# Reading the interface between a minibinder and ribonuclease VapC

Target, ribonuclease VapC from Actinomycetes: MVHHESCTRLAPTFRQRHRSPAARESRRLDVIYLDSGVLIYSTELDGDVGNAVRQRLAESSDQQFCISPLVVMECLVKPMRDHDYRLQDHYHRLFGQLERLPLEQDVFVRAAQLRADSGVGMQDAIHVAAAQRHDCGGLWTTDARLAKQYPGFAHNVLV

Starting minibinder, 85 residues: RRRRALRPGSIFLVFYFNRALDEIEAAGPGDDDDEELERLLRELIRAFDAGEDVRPYLRRLARYYRRRGRPALAAVVEKVLAAMQ

This is the structural model for those sequences.
């Protein structure tokens, strides 16, 4: 006796929700992950260097910028230590204008692999892994060493 | 009517907005306008952080400074408005 499989009706519906490769590909190529150095330079540096970073961010209005909770933490350490509530408020206002990428276990597993392969520092490995996990088109940094370690993906905004 | 506050230029506006708040803080309140200024700033900051269109709040603040004879601070606020078009 041949029998029909009733589960087929539900599976196509769930598969349809997971099939958005064009939308994912299109959106993520123009998404740039910012490390904490970029936010710190743009927020705290007066003068030509800070102005150049701010201008580069402003000129890239077609790009979407994102960060992770690790960037939030790194930006807030010194202002919290110094009890600089004005600067903490400035950072929170900036974070509110940026997409925040979650850091789930798979990001940390990927970061462990990056460290095993190259000896990259822990914070930098998490930044790169987060940007890769969410298919970001690139990562902007103020760290020339990080940019050299991931050429074509990590970019030093100071040059 | 278009809702495009804090879109592609949002990080740019944050830098202008934070700079303006610093200049206002450095200038300090006047003797007689402390409570009104605090209310205007609180409402402006809340609206910005909530992603609302802040132009009405910026216009009120600029008008406040002009009424109080502080046109330099009104110009600081109007510079943020100009960045939003």
């Amino acid at each position: 006796m041949v029998h029909h499989e009733s589960c087929t009706r539900l599976a196509p519906t769930f598969r349809q929700r997971h099939r958005s490769p064009a939308a994912r590909e299109s959106r993520r190529l123009d998404v740039i992950y910012l490390d904490s150095g970029v936010l710190i330079y743009s927020t705290e540096l007066d003068g030509d260097v800070g102005n150049a970073v701010r201008q580069r961010l402003a000129e890239s209005s077609d790009q979407q910028f994102c960060i992770s909770p690790l960037v939030v933490m790194e930006c807030l350490v010194k202002p919290m230590r110094d009890h600089d509530y004005r600067l903490q408020d400035h950072y929170h206002r900036l974070f509110g204008q940026l997409e925040r990428l979650p850091l789930e276990q798979d990001v940390f597993v990927r970061a462990a692999q990056l460290r095993a392969d190259s000896g990259v520092g822990m914070q930098d490995a998490i930044h790169v892994a987060a940007a890769q996990r969410h298919d970001c088109g690139g990562l902007w940094t103020t760290d020339a060493r990080l940019a050299k370690q991931y050429p074509g993906f990590a970019h030093n905004v100071l040059v | 009517r278009r809702r495009r506050a804090l879109r592609p230029g949002s990080i740019f506006l944050v830098f202008y907005f934070n700079r303006a708040l610093d200049e206002i803080e450095a200038a300090g309140p006047g003797d007689d306008d402390d409570e009104e200024l605090e209310r205007l700033l609180r409402e402006l900051i809340r609206a910005f952080d909530a992603g609302e269109d802040v132009r009405p709040y910026l216009r009120r603040l600029a008008r406040y400074y002009r009424r109080r004879g502080r046109p330099a601070l009104a110009a600081v606020v109007e510079k943020v408005l100009a960045a939003m078009q």

The site is largely helical. Target L57, A58 and L94 offer a hydrophobic patch, bordered by polar D46, R54, R86, H90, R93 and Q97. The binder meets it mainly through helix 1, assisted by the preceding loop and helix 2.

Every structure here, and every gain, loss or tie in binding, is computed rather than measured. Each variant is compared with the working design, the best so far, and mutations always refer to the binder.

## Variant 1

Q: F17→D and F48→N replace rings resting on target R93, while N18→H replaces a residue that touches target H90 and hydrogen-bonds to R93. True or false: predicted binding is looser than at the start.

A: True, far looser. No reliable complex emerges. Losing the rings around target R93, the asparagine's hydrogen bond, or both may be responsible.

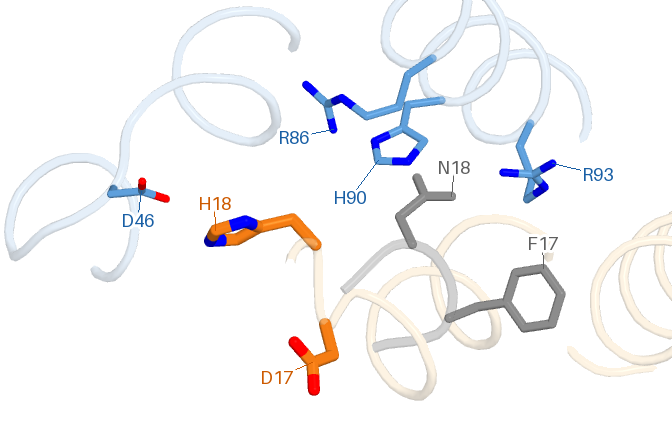
N18→H and F17→D overlaid on the earlier pose, with old side chains gray, new ones orange, and target D46, R86, H90 and R93 blue. The close-ups each come from a single predicted structure, whose polar contacts are dashed; the text counts only contacts that most of the models share.

## Variant 2

Q: Binder S10 touches target Q97, F12 touches target A58, and L21 grazes target R93. Would S10→L, F12→L and L21→Y help or hurt the predicted interaction?

A: Hurt, badly. The binder's placement becomes uncertain, so contacts cannot identify a cause.

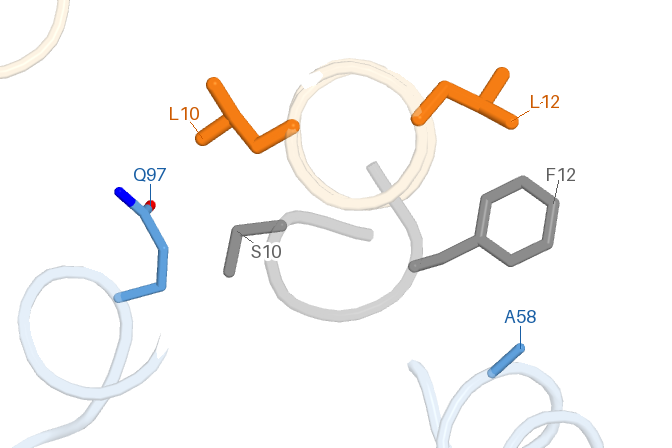
F12→L and S10→L overlaid on the earlier pose, near target A58 and Q97.

## Variant 3

Q: Binder L6 lies against target Q97, I11 against target L57 and L94, and F48 against target R93. Would L6→Y, I11→V and F48→M mature affinity?

A: No, predicted affinity erodes. The binder shifts, with V11 meeting target F65, L94 and L98, M48 meeting target R93 and Q97, and Y6 only brushing Q97. Valine may fill the hydrophobic patch less well, though its effect is not isolated.

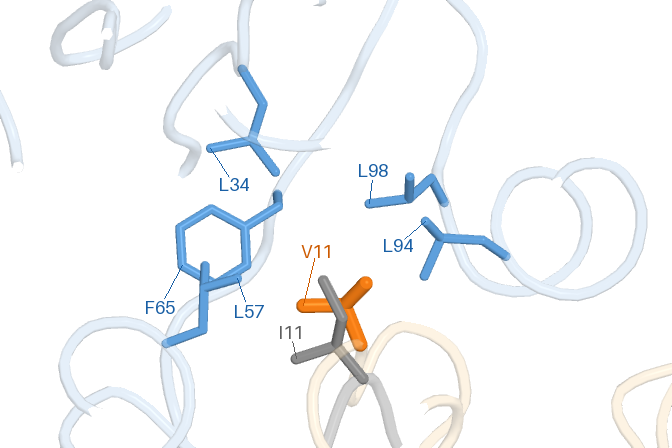
I11→V among target L34, L57, F65, L94 and L98.

## Variant 4

Q: Binder L6 contacts target Q97, F12 contacts target A58, and F15 spans target S42, R54, L57 and L94. Do L6→Y, F12→Y and F15→V improve binding?

A: Yes, the predicted improvement is large, and this becomes the working design. Y12 reaches target L57 as well as A58, V15 keeps target S42 and R54, and Y6 skims target Q97. Binder N18 gains backbone-involving hydrogen bonds with target H90, and binder R7 pairs with target D62, although some packing on target L94 and R86 is lost.

A smaller residue at 15 may let helix 1 settle differently, but no single mutation can claim the gain.

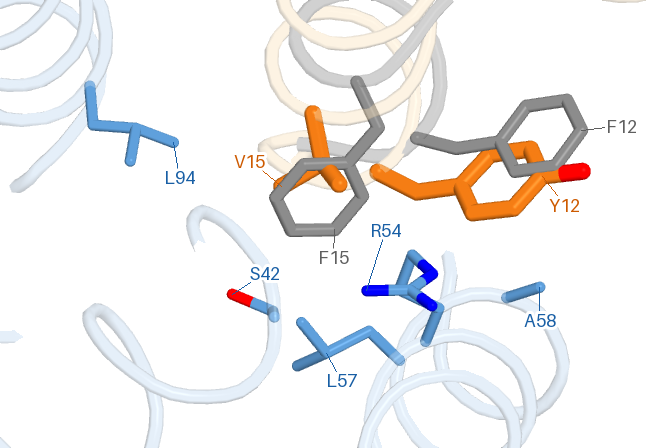
F15→V and F12→Y with target S42, R54, L57, A58 and L94.

## Variant 5

Q: Binder loop residue R7 forms a salt bridge with target D62, while Y16 in helix 1 and G30 in a loop make no lasting contact. Do R7→P, Y16→L and G30→P leave binding intact?

A: Yes, and predicted binding improves, so all three join the working design. None of the new residues steadily touches the target, but binder Y12 adds packing on target R54. Prolines may help by stiffening the loops, and the salt bridge appears dispensable.

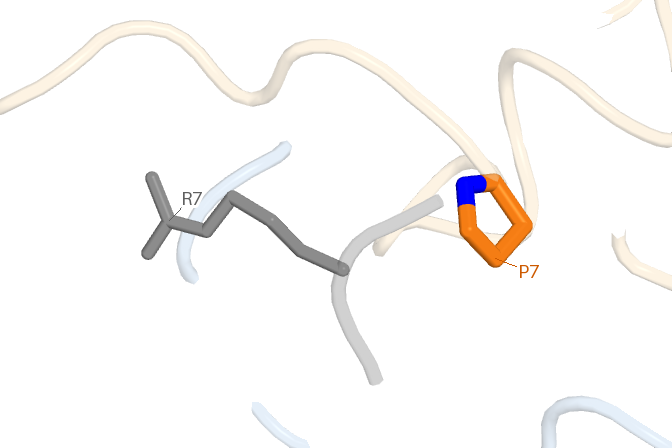
R7→P, with the old binder overlaid on the new pose.

## Variant 6

Q: G9→N (loop), V54→I (helix 3) and L73→K (helix 4) replace residues lacking stable target contacts. What is the verdict: tighter, looser or the same?

A: Looser, by prediction. N9 makes a backbone hydrogen bond to target Q97, and binder I11 trades target F65 for L94 as the pose moves. The new bond may come at the cost of a poorer seat for helix 1.

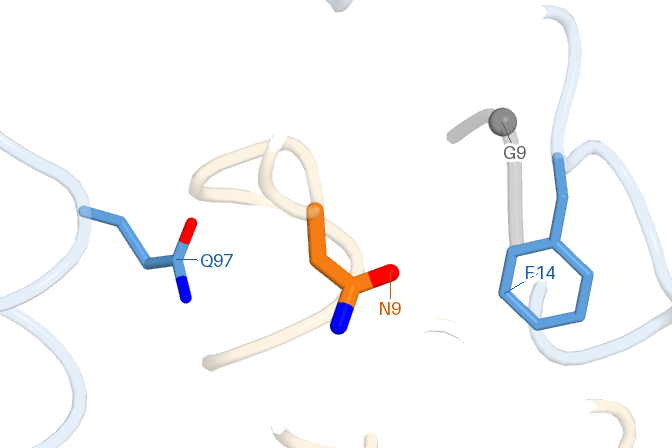
G9→N near target F14 and Q97, with the old binder overlaid on the new pose.

## Variant 7

Q: E23→R (helix 1), D32→E (loop) and E35→P (helix 2) also alter residues without persistent contacts. True or false: this variant binds less tightly.

A: True, predicted binding falls sharply. The new residues stay off the interface, yet the binder moves, F17 leaves target R93, and N18 loses its backbone-involving bonds with target H90. Proline in a helix, or the charge reversal, could act indirectly.

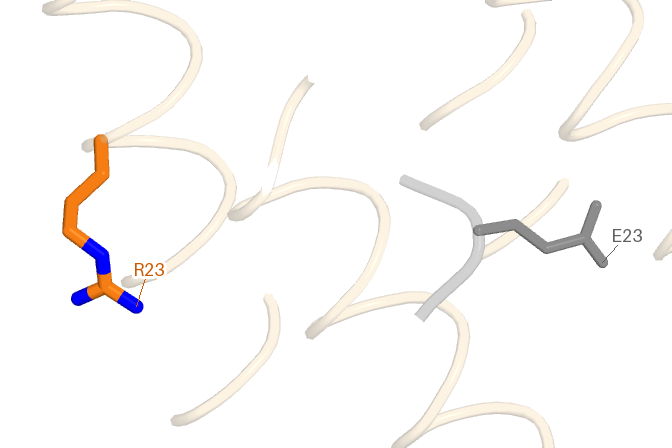
E23→R, with the old binder overlaid on the new pose.

## Variant 8

Q: Binder Y12 covers target R54, L57 and A58, and N18 hydrogen-bonds to target H90 and R93. Binder R19 pairs with target D46, bonds to the T43 backbone and lies against R54. Would Y12→E, N18→R and R19→Q help or hurt?

A: Hurt, with a steep predicted loss and no dependable pose. Aromatic packing, a compact hydrogen-bonding group and a salt bridge are probably all compromised.

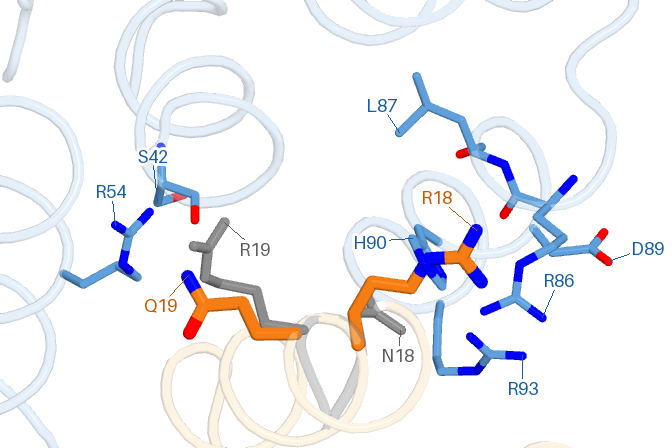
N18→R and R19→Q overlaid on the earlier pose, near target S42, R54, H90 and R93.

## Variant 9

Q: Binder R19 pairs with target D46 but sits near the like charge of target R54. Binder E25 touches target R86, and F48 touches target R93. Are R19→E, E25→A and F48→I affinity-maturing?

A: No, computed affinity drops greatly. E19 does form a salt bridge with target R54, but A25 loses contact and I48 scarcely reaches target R93. The pose shifts, and binder D49 loses its bridge to R93. The new charge pair apparently cannot repay these losses.

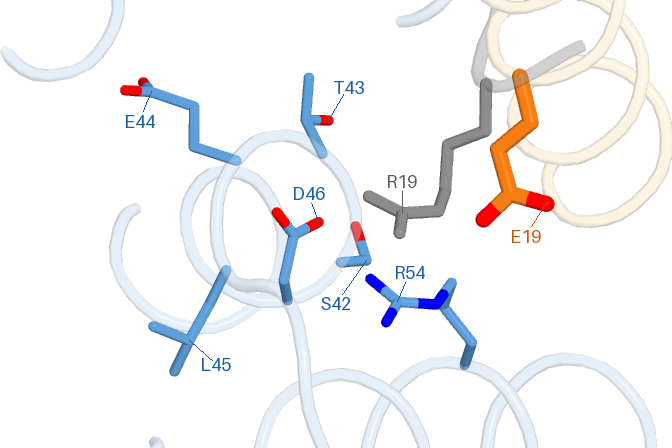
R19→E near target T43, D46 and R54.

## Variant 10

Q: Binder I11 nestles against target L57, F65 and L98, V14 meets target R93, L94 and Q97, and R19 pairs with target D46. Are I11→L, V14→K and R19→S an improvement?

A: No, they are a major predicted regression, with no trustworthy placement. Lysine may be poorly suited beside target L94 and positive R93, and serine cannot form the salt bridge.

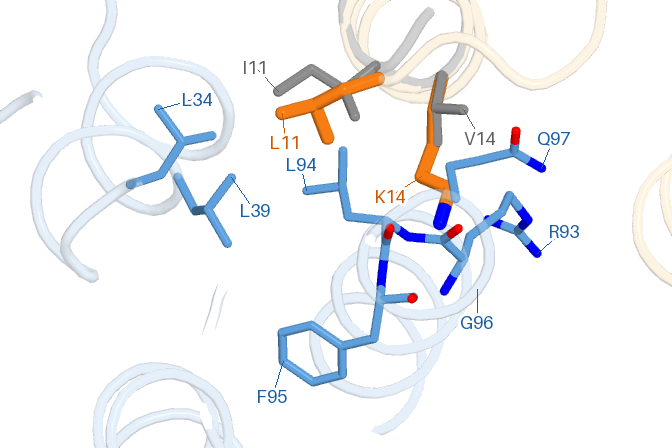
I11→L and V14→K overlaid on the earlier pose, near target L34, L39, R93, L94 and Q97.

## Variant 11

Q: Binder G9 has no regular partner, while F17 rests on target R93 and D49 forms a salt bridge with it. Do G9→E, F17→H and D49→V leave binding intact?

A: No, modelled binding is severely impaired, and the pose is unresolved. A weakened hold on target R93 is a plausible cause.

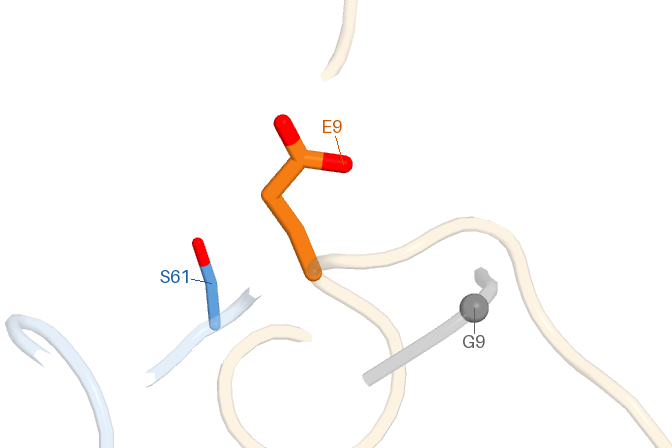
G9→E overlaid on the earlier pose, near target S61.

## Variant 12

Q: Binder R1 makes no steady contact, Y12 covers target R54, L57 and A58, and I45 in helix 2 grazes target R93. What is the verdict on R1→N, Y12→W and I45→D: tighter, looser or the same?

A: About the same, as predicted, so the working design stays. W12 retains target L57 and A58, and D45 takes over the salt bridge to target R93 from binder D49. Another ring and a relocated acid seem to do similar jobs.

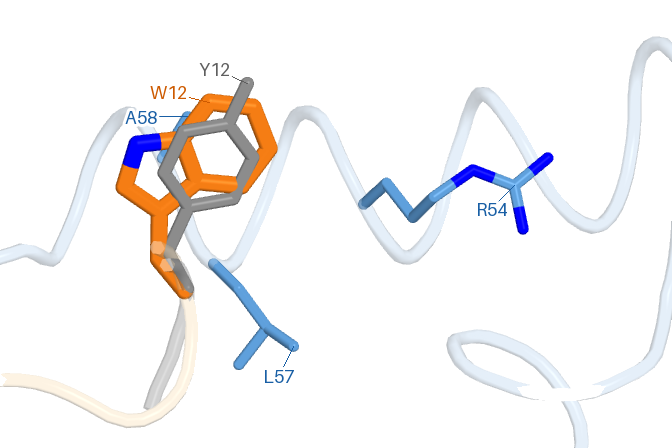
Y12→W with target R54, L57 and A58.

## Variant 13

Q: R1→Y changes the free terminus, Y12→R replaces the ring on target R54, L57 and A58, and N18→K replaces the amide bonded to target H90 and R93. True or false: binding loosens.

A: True, by a wide predicted margin. No convincing pose remains. Positive charges placed near target R54 and R93 may be repelled.

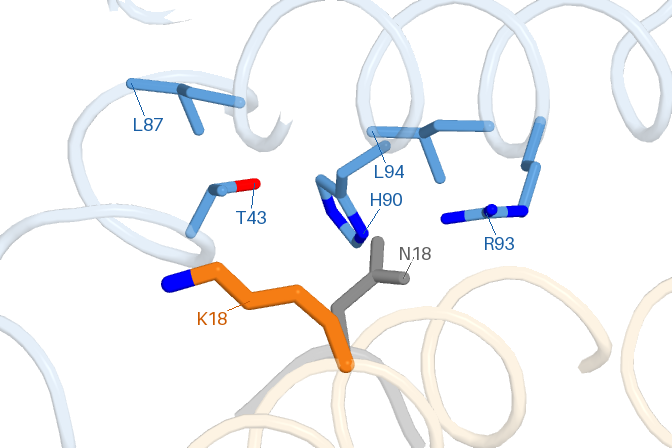
N18→K near target T43, L87, H90, R93 and L94.

## Variant 14

Q: Binder N18 and D22 hydrogen-bond to target H90, with D22 also bridging to target R86. Binder V77 in helix 4 has no stable contact. Would N18→I, D22→E and V77→A help or hurt?

A: Hurt, and heavily in the prediction. I18 touches target H90 without hydrogen bonding, while E22 keeps H90 but loses the R86 bridge. Binder V14 and F17 slip off target R93. This polar region probably needs both hydrogen-bonding groups and suitable side-chain lengths.

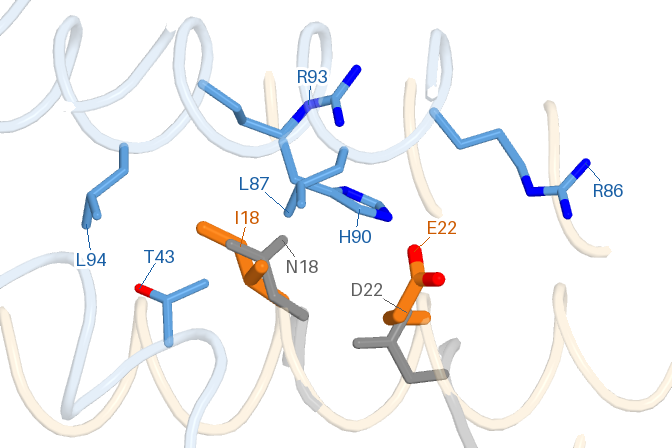
N18→I and D22→E near target R86, H90 and R93.

## Variant 15

Q: Binder F17 lies on target R93, I45 brushes it, and E25 touches target R86. Would F17→Y, E25→D and I45→L mature affinity?

A: No, expected affinity erodes greatly. Y17 and D25 keep those partners, but L45 loses contact and binder D49 loses its bridge to target R93. That bridge may matter, though the contacts do not fully explain so large a drop.

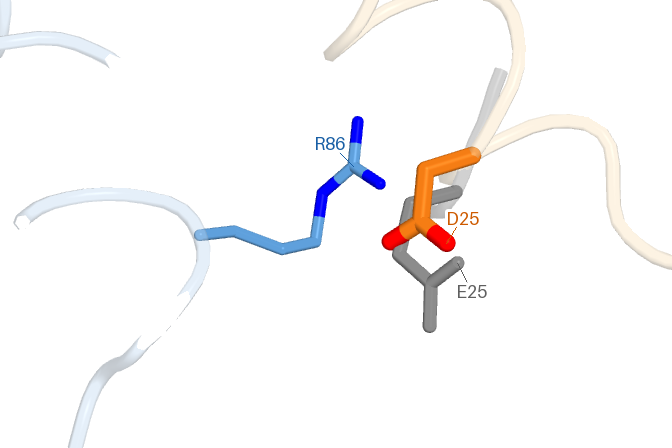
E25→D beside target R86.

## What this target wants

The best design is variant 5, carrying L6→Y, R7→P, F12→Y, F15→V, Y16→L and G30→P. It is predicted to bind far better than the start, with a confidently modelled interface.

Final sequence: RRRRAYPPGSIYLVVLFNRALDEIEAAGPPDDDDEELERLLRELIRAFDAGEDVRPYLRRLARYYRRRGRPALAAVVEKVLAAMQ

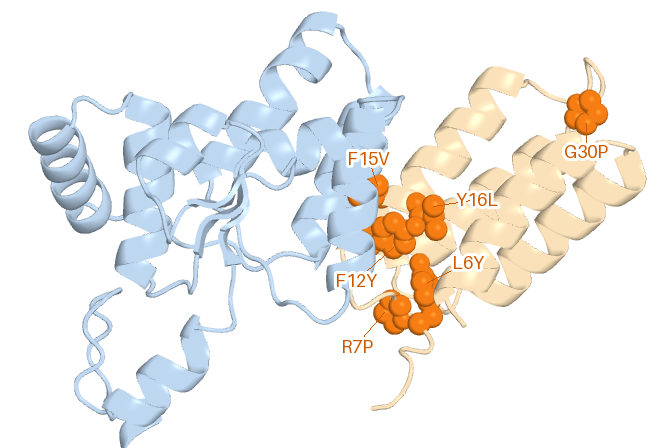
The final complex, with the target pale blue, the binder pale orange and mutated side chains as orange spheres.

The predictions favor a helix 1 with hydrophobic I11 and V14 against the target's leucine-rich patch, an aromatic ring at 12, and a small valine at 15. Further along, they favor N18 and D22 hydrogen-bonding to target H90, D22 pairing with target R86, and R19 pairing with target D46. Target R93 is best served by binder F17 and F48 plus a nearby acid, at 49 or possibly 45.

They disfavor charged residues at binder positions 12, 14 and 18, replacing N18 or R19, stripping target R93 of its partners, and perhaps proline within helix 2. Because the mutations come in groups, each of these preferences remains an inference.